# Substitutions in a nanobody against immunity protein 26

The target is immunity protein 26 of a polymorphic toxin system from Paenibacillaceae, or possibly one domain of it.

Target sequence: MVRRKKAGTTKLGVNTKGKRKLVHCERSYFWYVKEDDEDYGRIKLFIVSDDKKFIVSYEVGQSKQVRIPFIVVMGLEFGGLKNGGRSSWVRVQTPLWDDEVITPGLVKTIIEWSLMGKESLVFVDWNGNVIC

Starting nanobody (VHH), numbered sequentially like the target: QVQLQESGGGSVQAGGSLKLSCAASGRISRIYAMGWFRQAPGQDREFVATIFIGGITDYADSVKGRFTISRDNAKNTGYLQMNSLKPEDTAVYYCAALGFDGRDPDLASEYWGQGTQVTVSS

Computed backbone of the complex, before any changes:
């Protein structure tokens, strides 16, 4: 586990108590926020579809960081990720989202962007640095 | 508490083979995916291979045709057969698993092993 300088904190307004359900386009998703005690208490939003095909995690607080935010793709379903291309558990740059508070509206936005067809993805490493 | 234990690392000559194992133990009800990642000195950790619960596999381009990932769901153990090894494969290899909680199957968790050294001499 690599130690990192903690950039800002957005713990206020983050729901860490349990999972919540969201229905979008007749699909059910569960989302929840989980603190990673082994990584300086970083707070991660997980979004998991009921059928387990869509699974992503997003570090909360990236809107306050200077680097371009990214999301971790853990499941097989993600728009723009080609058959026979990059595997799951890749990190890709995202739009800048207002993530001060994790709301159902934000979760919906993340799901929509994640499933949308995209011409290209920018892949990053564990620290958010672009890789070829 | 879930633990991943890697084994099978070591030193081999170029062209040789090694088989890595990753055993998951503890309170984990369902392992959705198991994967291998590696980190060479001075480089970031990189993806090697993943196998999903349905048997779907994926590989990094640099290892396709040489490495084979497999899993034994009954033993909660994943394997990485590494053939035709090259000096460029030298790295610490980490096992990772994406599992679902036995009490709440909607909650995913990511687990990592401590790593095992693979050294390939020319």
């Amino acid at each position: 586990m690599v130690r990192r300088k903690k950039a800002g904190t957005t713990k206020l307004g983050v729901n860490t108590k349990g999972k919540r359900k969201l229905v979008h386009c007749e699909r059910s998703y569960f989302w929840y926020v989980k603190e990673d005690d082994e990584d300086y208490g970083r707070i991660k939003l997980f979004i998991v579809s009921d059928d387990k095909k869509f699974i992503v995690s997003y570090e909360v607080g990236q809107s306050k960081q200077v680097r371009i935010p990214f999301i971790v793709v853990m499941g097989l379903e993600f728009g723009g990720l080609k058959n026979g291309g990059r595997s799951s558990w890749v990190r890709v740059q995202t739009p800048l989202w207002d993530d001060e508070v994790i709301t159902p509206g934000l979760v919906k936005t993340i799901i929509e962007w994640s499933l949308m067809g995209k011409e290209s993805l920018v892949f990053v490493d564990w620290n958010g640095n672009v890789i070829c | 508490q879930v633990q991943l234990q890697e084994s099978g690392g070591g030193s081999v000559q170029a062209g040789g083979s090694l088989k890595l194992s990753c055993a998951a133990s503890g309170r984990i009800s369902r392992i959705y995916a198991m994967g291998w990642f590696r980190q060479a000195p001075g480089q970031d950790r990189e993806f090697v291979a993943t196998i999903f619960i349905g048997g779907i596999t994926d590989y990094a381009d640099s290892v396709k045709g040489r490495f084979t990932i497999s899993r034994d769901n009954a033993k909660n153990t994943g394997y990485l057969q590494m053939n035709s090894l090259k000096p460029e494969d030298t790295a610490v290899y980490y096992c990772a698993a994406l599992g679902f909680d036995g009490r709440d199957p909607d909650l995913a968790s990511e687990y990592w092993g401590q790593g095992t050294q693979v050294t390939v001499s020319s």

All structures and binding outcomes here are computed predictions, not laboratory measurements.

## Step 1: G35N

The binder's Gly35, in CDR1, only grazes target Trp89. For the G35N variant, the predicted strength of binding shrinks. Asn35 hydrogen-bonds to target Ser88, and binder Asp58 and Trp112 gain packing while Asp44 loses some. These contacts do not explain the decline, and the starting design remains the incumbent.

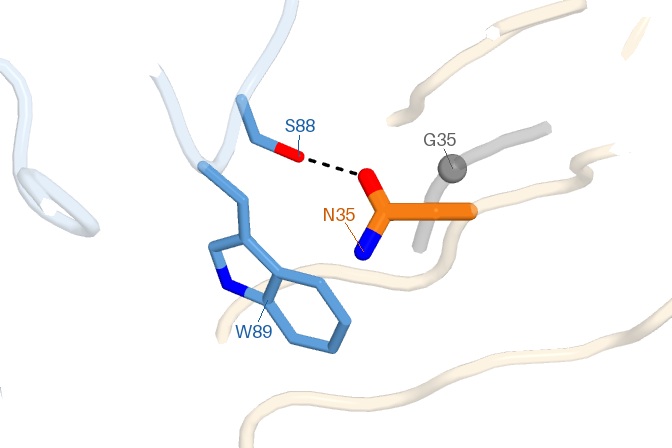
G35N beside target Ser88 and Trp89, with the old side chain gray, the new one orange and target residues blue. Each close-up shows one of several predicted models, with close polar atoms joined by dashes; a bond that most other predictions lack is treated as absent in the text.

## Step 2: D106L+A108V

In CDR3, binder Asp106 forms salt bridges with target Lys19 and Lys52 and rests against Lys19 and Phe30, near the like-charged Asp50. Binder Ala108 makes a backbone hydrogen bond to target Tyr32. In the double variant, the modelled interaction is weakened. Leu106 keeps the packing and adds a backbone bond to target Tyr32, while Val108 keeps its bond and reaches target Phe46. The lost salt bridges may outweigh these gains, although binder Leu98 and Leu107 also lose packing.

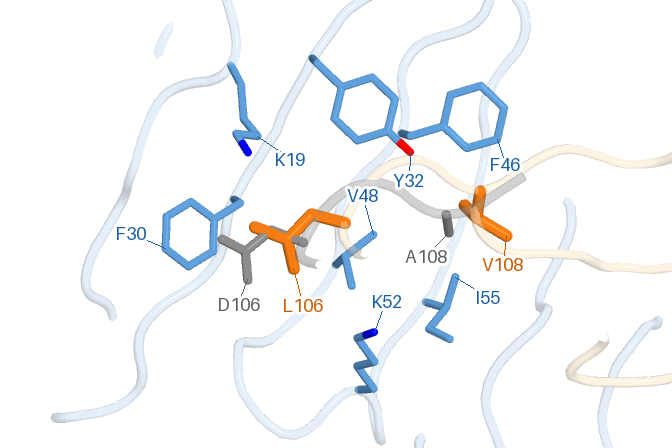
D106L+A108V among target Lys19, Phe30, Tyr32, Phe46 and Lys52.

## Step 3: D104S+D106S

Both CDR3 aspartates pair with target Lys19, and Asp106 also with Lys52. When both become serine, predicted affinity falls sharply. The variant has no reliable placement, probably because short, neutral side chains cannot complement the lysines.

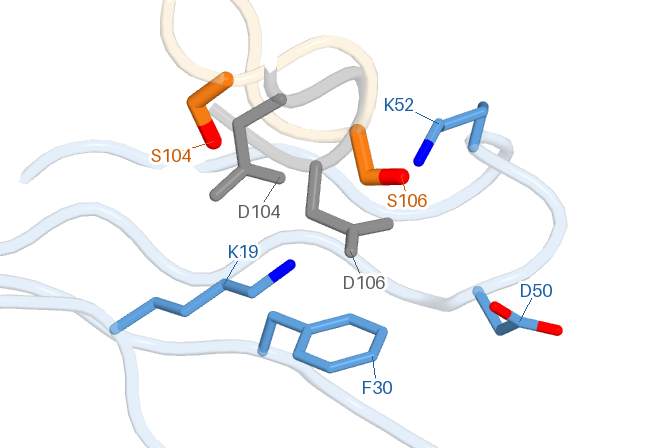
D104S+D106S overlaid on the incumbent's pose, near target Lys19, Phe30, Asp50 and Lys52.

## Step 4: D58H+L98Y

Binder Asp58, in CDR2, hydrogen-bonds to the backbone of target Ser87, and Leu98, in CDR3, lies against target Ile55, Met74 and Trp89. Applied to the incumbent, D58H+L98Y strongly disfavors predicted binding. The complex becomes uncertain. Tyrosine may crowd the hydrophobic patch, or histidine may forfeit the hydrogen bond.

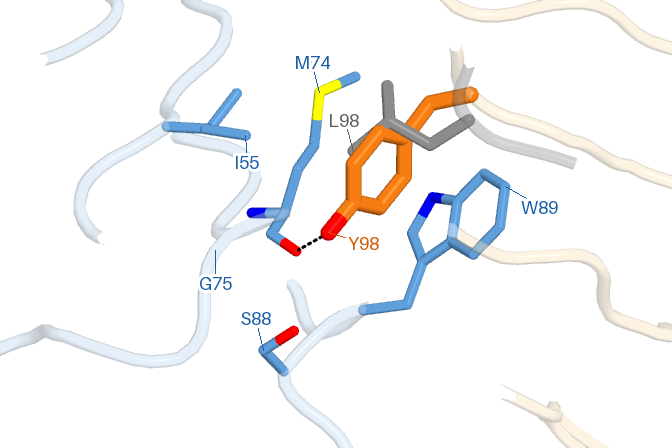
L98Y beside target Ile55, Met74 and Trp89.

## Step 5: I56S+D106T

Binder Ile56, in CDR2, brushes target Leu76, while Asp106 bridges target Lys19 and Lys52. Relative to the incumbent, I56S+D106T yields a poorer predicted binder. Ser56 makes no stable contact, and Thr106 offers only a hydrogen bond to Lys19. Binder Phe37 gains packing and Asp104 loses it. The missing charge is a plausible cause, but the two substitutions cannot be separated.

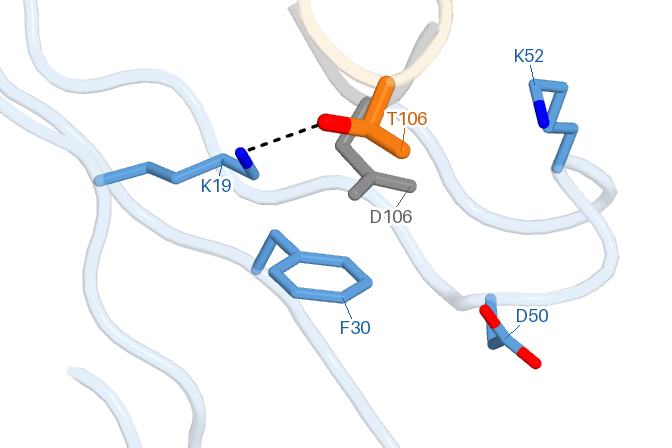
D106T near target Lys19, Phe30, Asp50 and Lys52.

## Step 6: A33Y

Binder Ala33, in CDR1, sits against target Trp89. For the A33Y variant, the computed strength of binding shrinks greatly. No dependable pose emerges, suggesting that an aromatic ring is too large for this space.

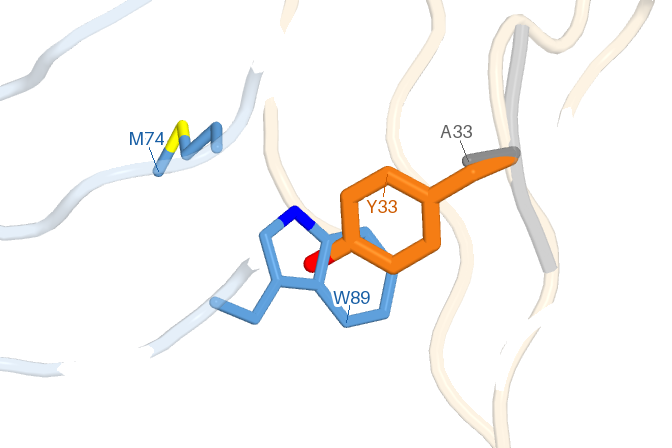
A33Y overlaid on the incumbent's pose, beside target Met74 and Trp89.

## Step 7: T50A

Binder Thr50, in CDR2, lightly touches target Ser88 and Trp89. In the T50A variant, the predicted interaction is essentially preserved. Ala50 packs against Trp89, so a small side chain apparently suffices in this background. The incumbent is retained.

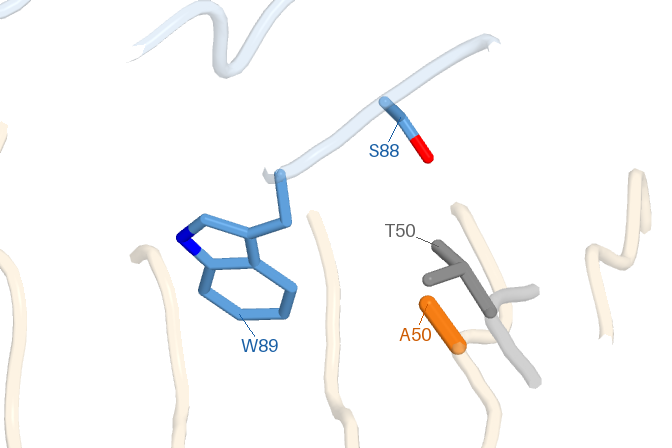
T50A beside target Ser88 and Trp89.

## Step 8: T50E

The same threonine, at the edge of target Ser88 and Trp89, now becomes glutamate. With T50E in the binder, predicted affinity falls. The model cannot place the variant with confidence; a long, charged side chain is probably hard to bury beside the tryptophan.

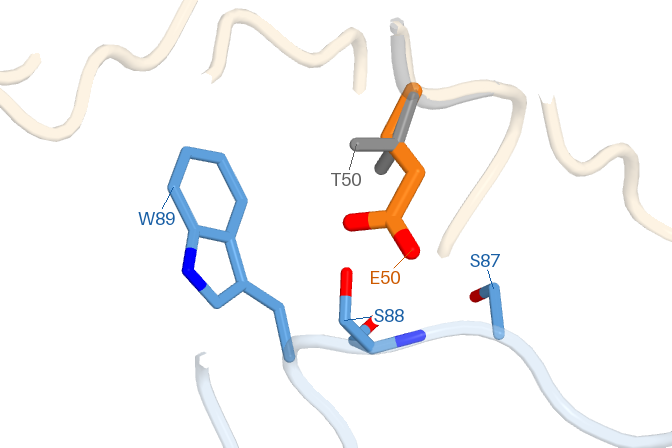
T50E overlaid on the incumbent's pose, near target Ser87, Ser88 and Trp89.

## Step 9: L107S

Binder Leu107, in CDR3, leans on target Lys19 and Tyr32. Applied to the incumbent, L107S disfavors modelled binding. The pose is left in doubt, plausibly because serine is too small and polar to cover the tyrosine ring and the lysine's hydrocarbon stem.

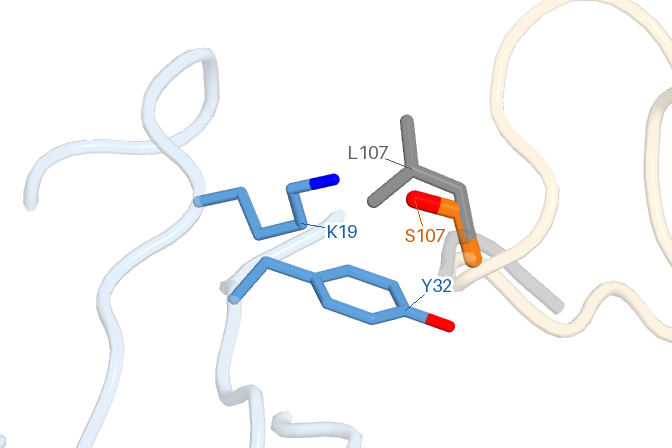
L107S beside target Lys19 and Tyr32.

## Step 10: A33I

Binder Ala33 presents only a methyl group to target Trp89. Relative to the incumbent, A33I yields a better predicted binder. Ile33 reaches target Met74 as well as Trp89. Nearby, binder Thr50 gains a hydrogen bond to target Ser88, and Ile56 settles against target Leu76. Isoleucine seems to fill space that alanine leaves empty without the bulk of tyrosine. This variant becomes the incumbent.

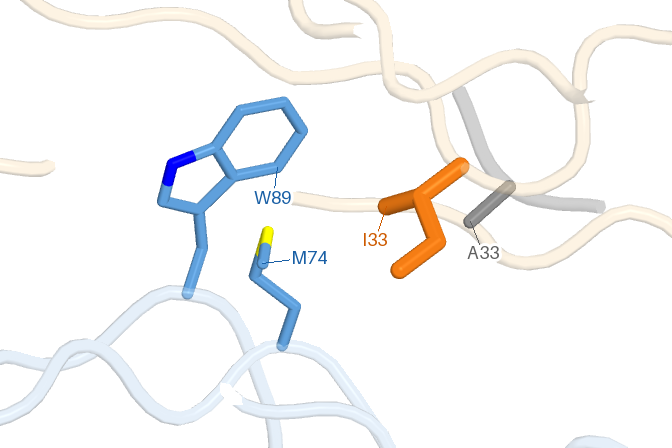
A33I beside target Met74 and Trp89.

## Step 11: A97L+D106I

In CDR3, binder Ala97 scarcely meets target Trp89, while Asp106 pairs with target Lys19 and Lys52 and touches Phe30. For the double variant, the expected strength of binding shrinks markedly. No trustworthy pose is found. Removing the charge at 106 again accompanies a decline, although the larger Leu97 could also disturb the base of the loop.

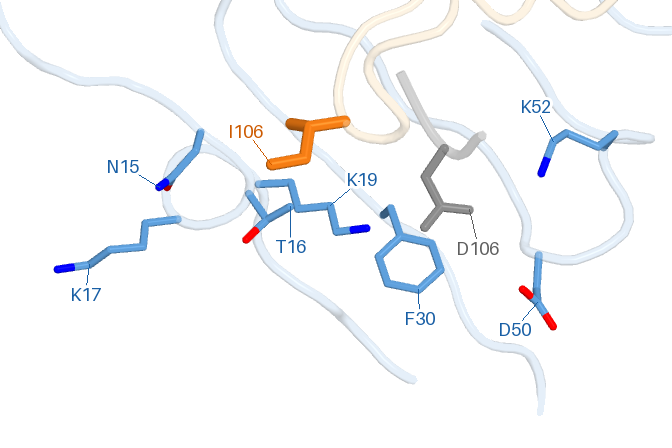
D106I overlaid on the incumbent's pose, near target Lys19, Phe30, Asp50 and Lys52.

## Step 12: G99I+L107I

Binder Gly99, in CDR3, has no consistent target contact, and Leu107 lies against target Lys19 and Tyr32. In the G99I+L107I variant, the predicted interaction is strengthened. Ile99 also lacks a lasting contact, and Ile107 keeps leucine's partners. Binder Trp112 gains packing with target Glu38, while Asp44 loses it with target Asp125. The contacts offer no clear explanation, though β-branched residues might stiffen the loop. Both substitutions join A33I in the incumbent.

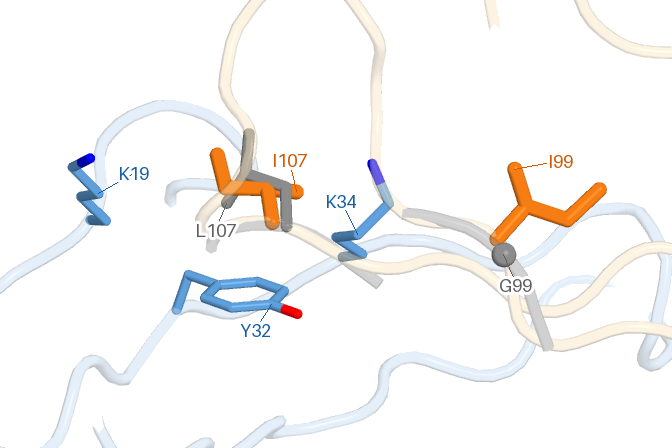
G99I+L107I near target Lys19, Tyr32 and Lys34.

## Step 13: T50P

In the present incumbent, binder Thr50 hydrogen-bonds to target Ser88. When proline takes its place, computed affinity falls. Pro50 merely skims Ser88. Binder Glu110 gains a hydrogen bond to target Trp89, but it, Leu98 and Trp112 each lose a packing contact. Since alanine was tolerated earlier, backbone distortion may matter as much as the missing hydroxyl.

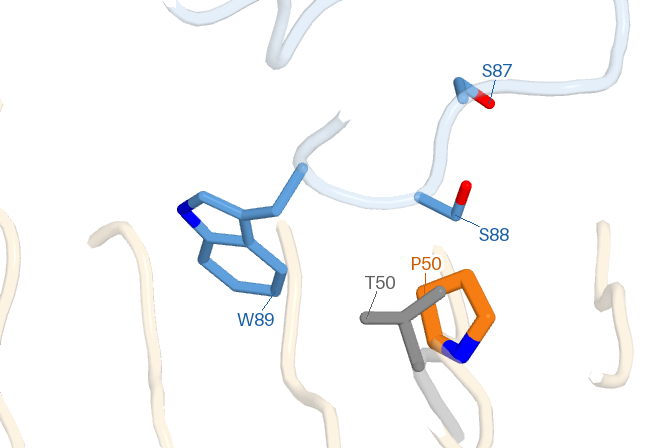
T50P near target Ser87, Ser88 and Trp89.

## Step 14: I33F+E110Y

Binder Ile33 and Glu110, the latter in CDR3, both contact target Met74 and Trp89. Glu110 also forms a salt bridge with target Lys44, close to the like-charged Asp36. Applied to the incumbent, I33F+E110Y heavily disfavors predicted binding. The binder's position becomes unreliable. Phenylalanine may crowd the site as tyrosine seemed to, but the lost salt bridge could also contribute.

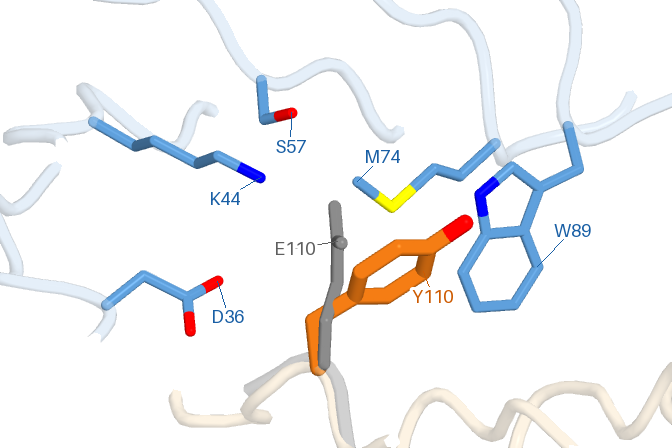
E110Y overlaid on the incumbent's pose, among target Asp36, Lys44, Met74 and Trp89.

## Step 15: D104A

Binder Asp104 lies against target Lys19 and forms a salt bridge with it. Relative to the incumbent, D104A yields a far poorer predicted binder, with no well-defined pose. This single substitution shows that Asp104 matters in its own right, most likely through its charge.

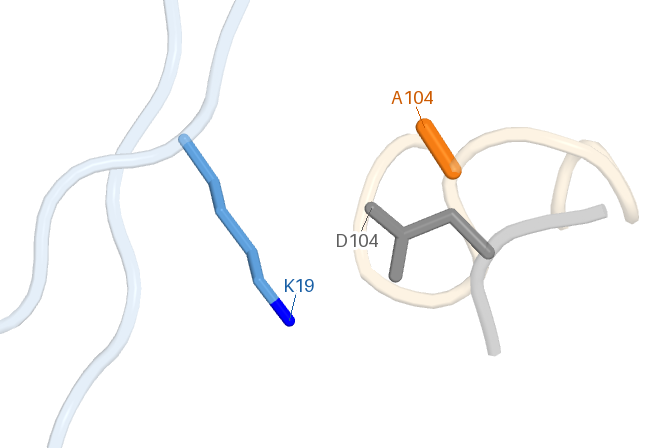
D104A beside target Lys19.

## Step 16: R30I

Binder Arg30, in CDR1, holds its positive charge close to target Lys52. For the R30I variant, the predicted strength of binding grows. Ile30 makes only slight contact with Lys52, so relief of repulsion is the likelier cause than new packing. The gain comes although binder Asp106 loses its salt bridge to Lys52 and Trp112 its contact with target Glu38. R30I is carried forward.

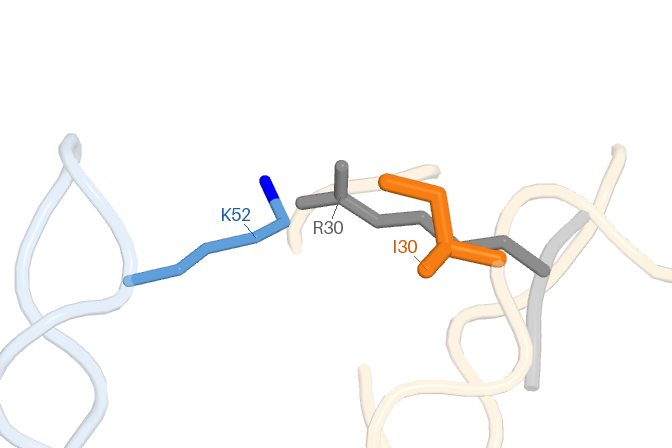
R30I beside target Lys52.

## The resulting design

The best design carries R30I+A33I+G99I+L107I. It is predicted to bind far better than the starting nanobody, through a confidently modelled interface.

Final sequence: QVQLQESGGGSVQAGGSLKLSCAASGRISIIYIMGWFRQAPGQDREFVATIFIGGITDYADSVKGRFTISRDNAKNTGYLQMNSLKPEDTAVYYCAALIFDGRDPDIASEYWGQGTQVTVSS

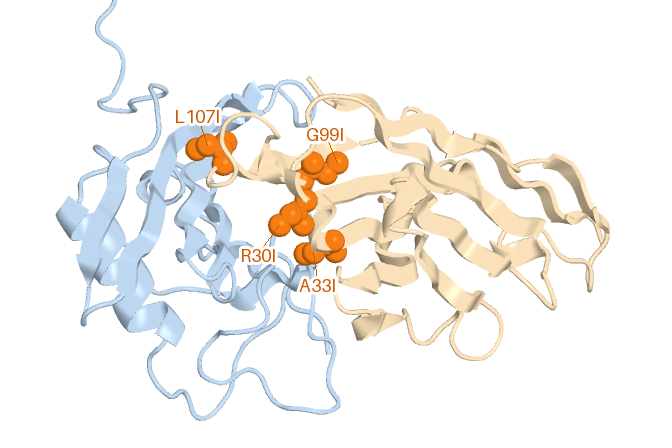
The final complex, with the target pale blue, the binder pale orange and the substituted side chains as orange spheres.

## What the target asks of a binder

The predictions favor aliphatic packing on the target's strand residues Ile55, Met74 and Trp89 and their surroundings, supplied in part by binder Ile33 and Leu98. Position 33 does best with isoleucine among the residues tried, and position 50 suits a small residue such as threonine, which can hydrogen-bond to target Ser88. Binder Tyr32, Phe37, Phe52, Phe100 and Trp112 extend the modelled interface, but their importance is untested.

Around target Lys19, the predictions favor acidic side chains and an aliphatic residue at binder position 107. The evidence is direct for Asp104 and weaker for Asp106, which was only changed alongside other residues. Binder Asp58 and Glu110 supply further polar contacts, also never tested alone, and Ile99 is supported only together with Ile107.

The predictions argue against neutralizing the aspartates facing Lys19, and against a positive charge at binder position 30, near target Lys52. They also disfavor aromatic rings at 33, asparagine at 35, glutamate or proline at 50, and serine at 107.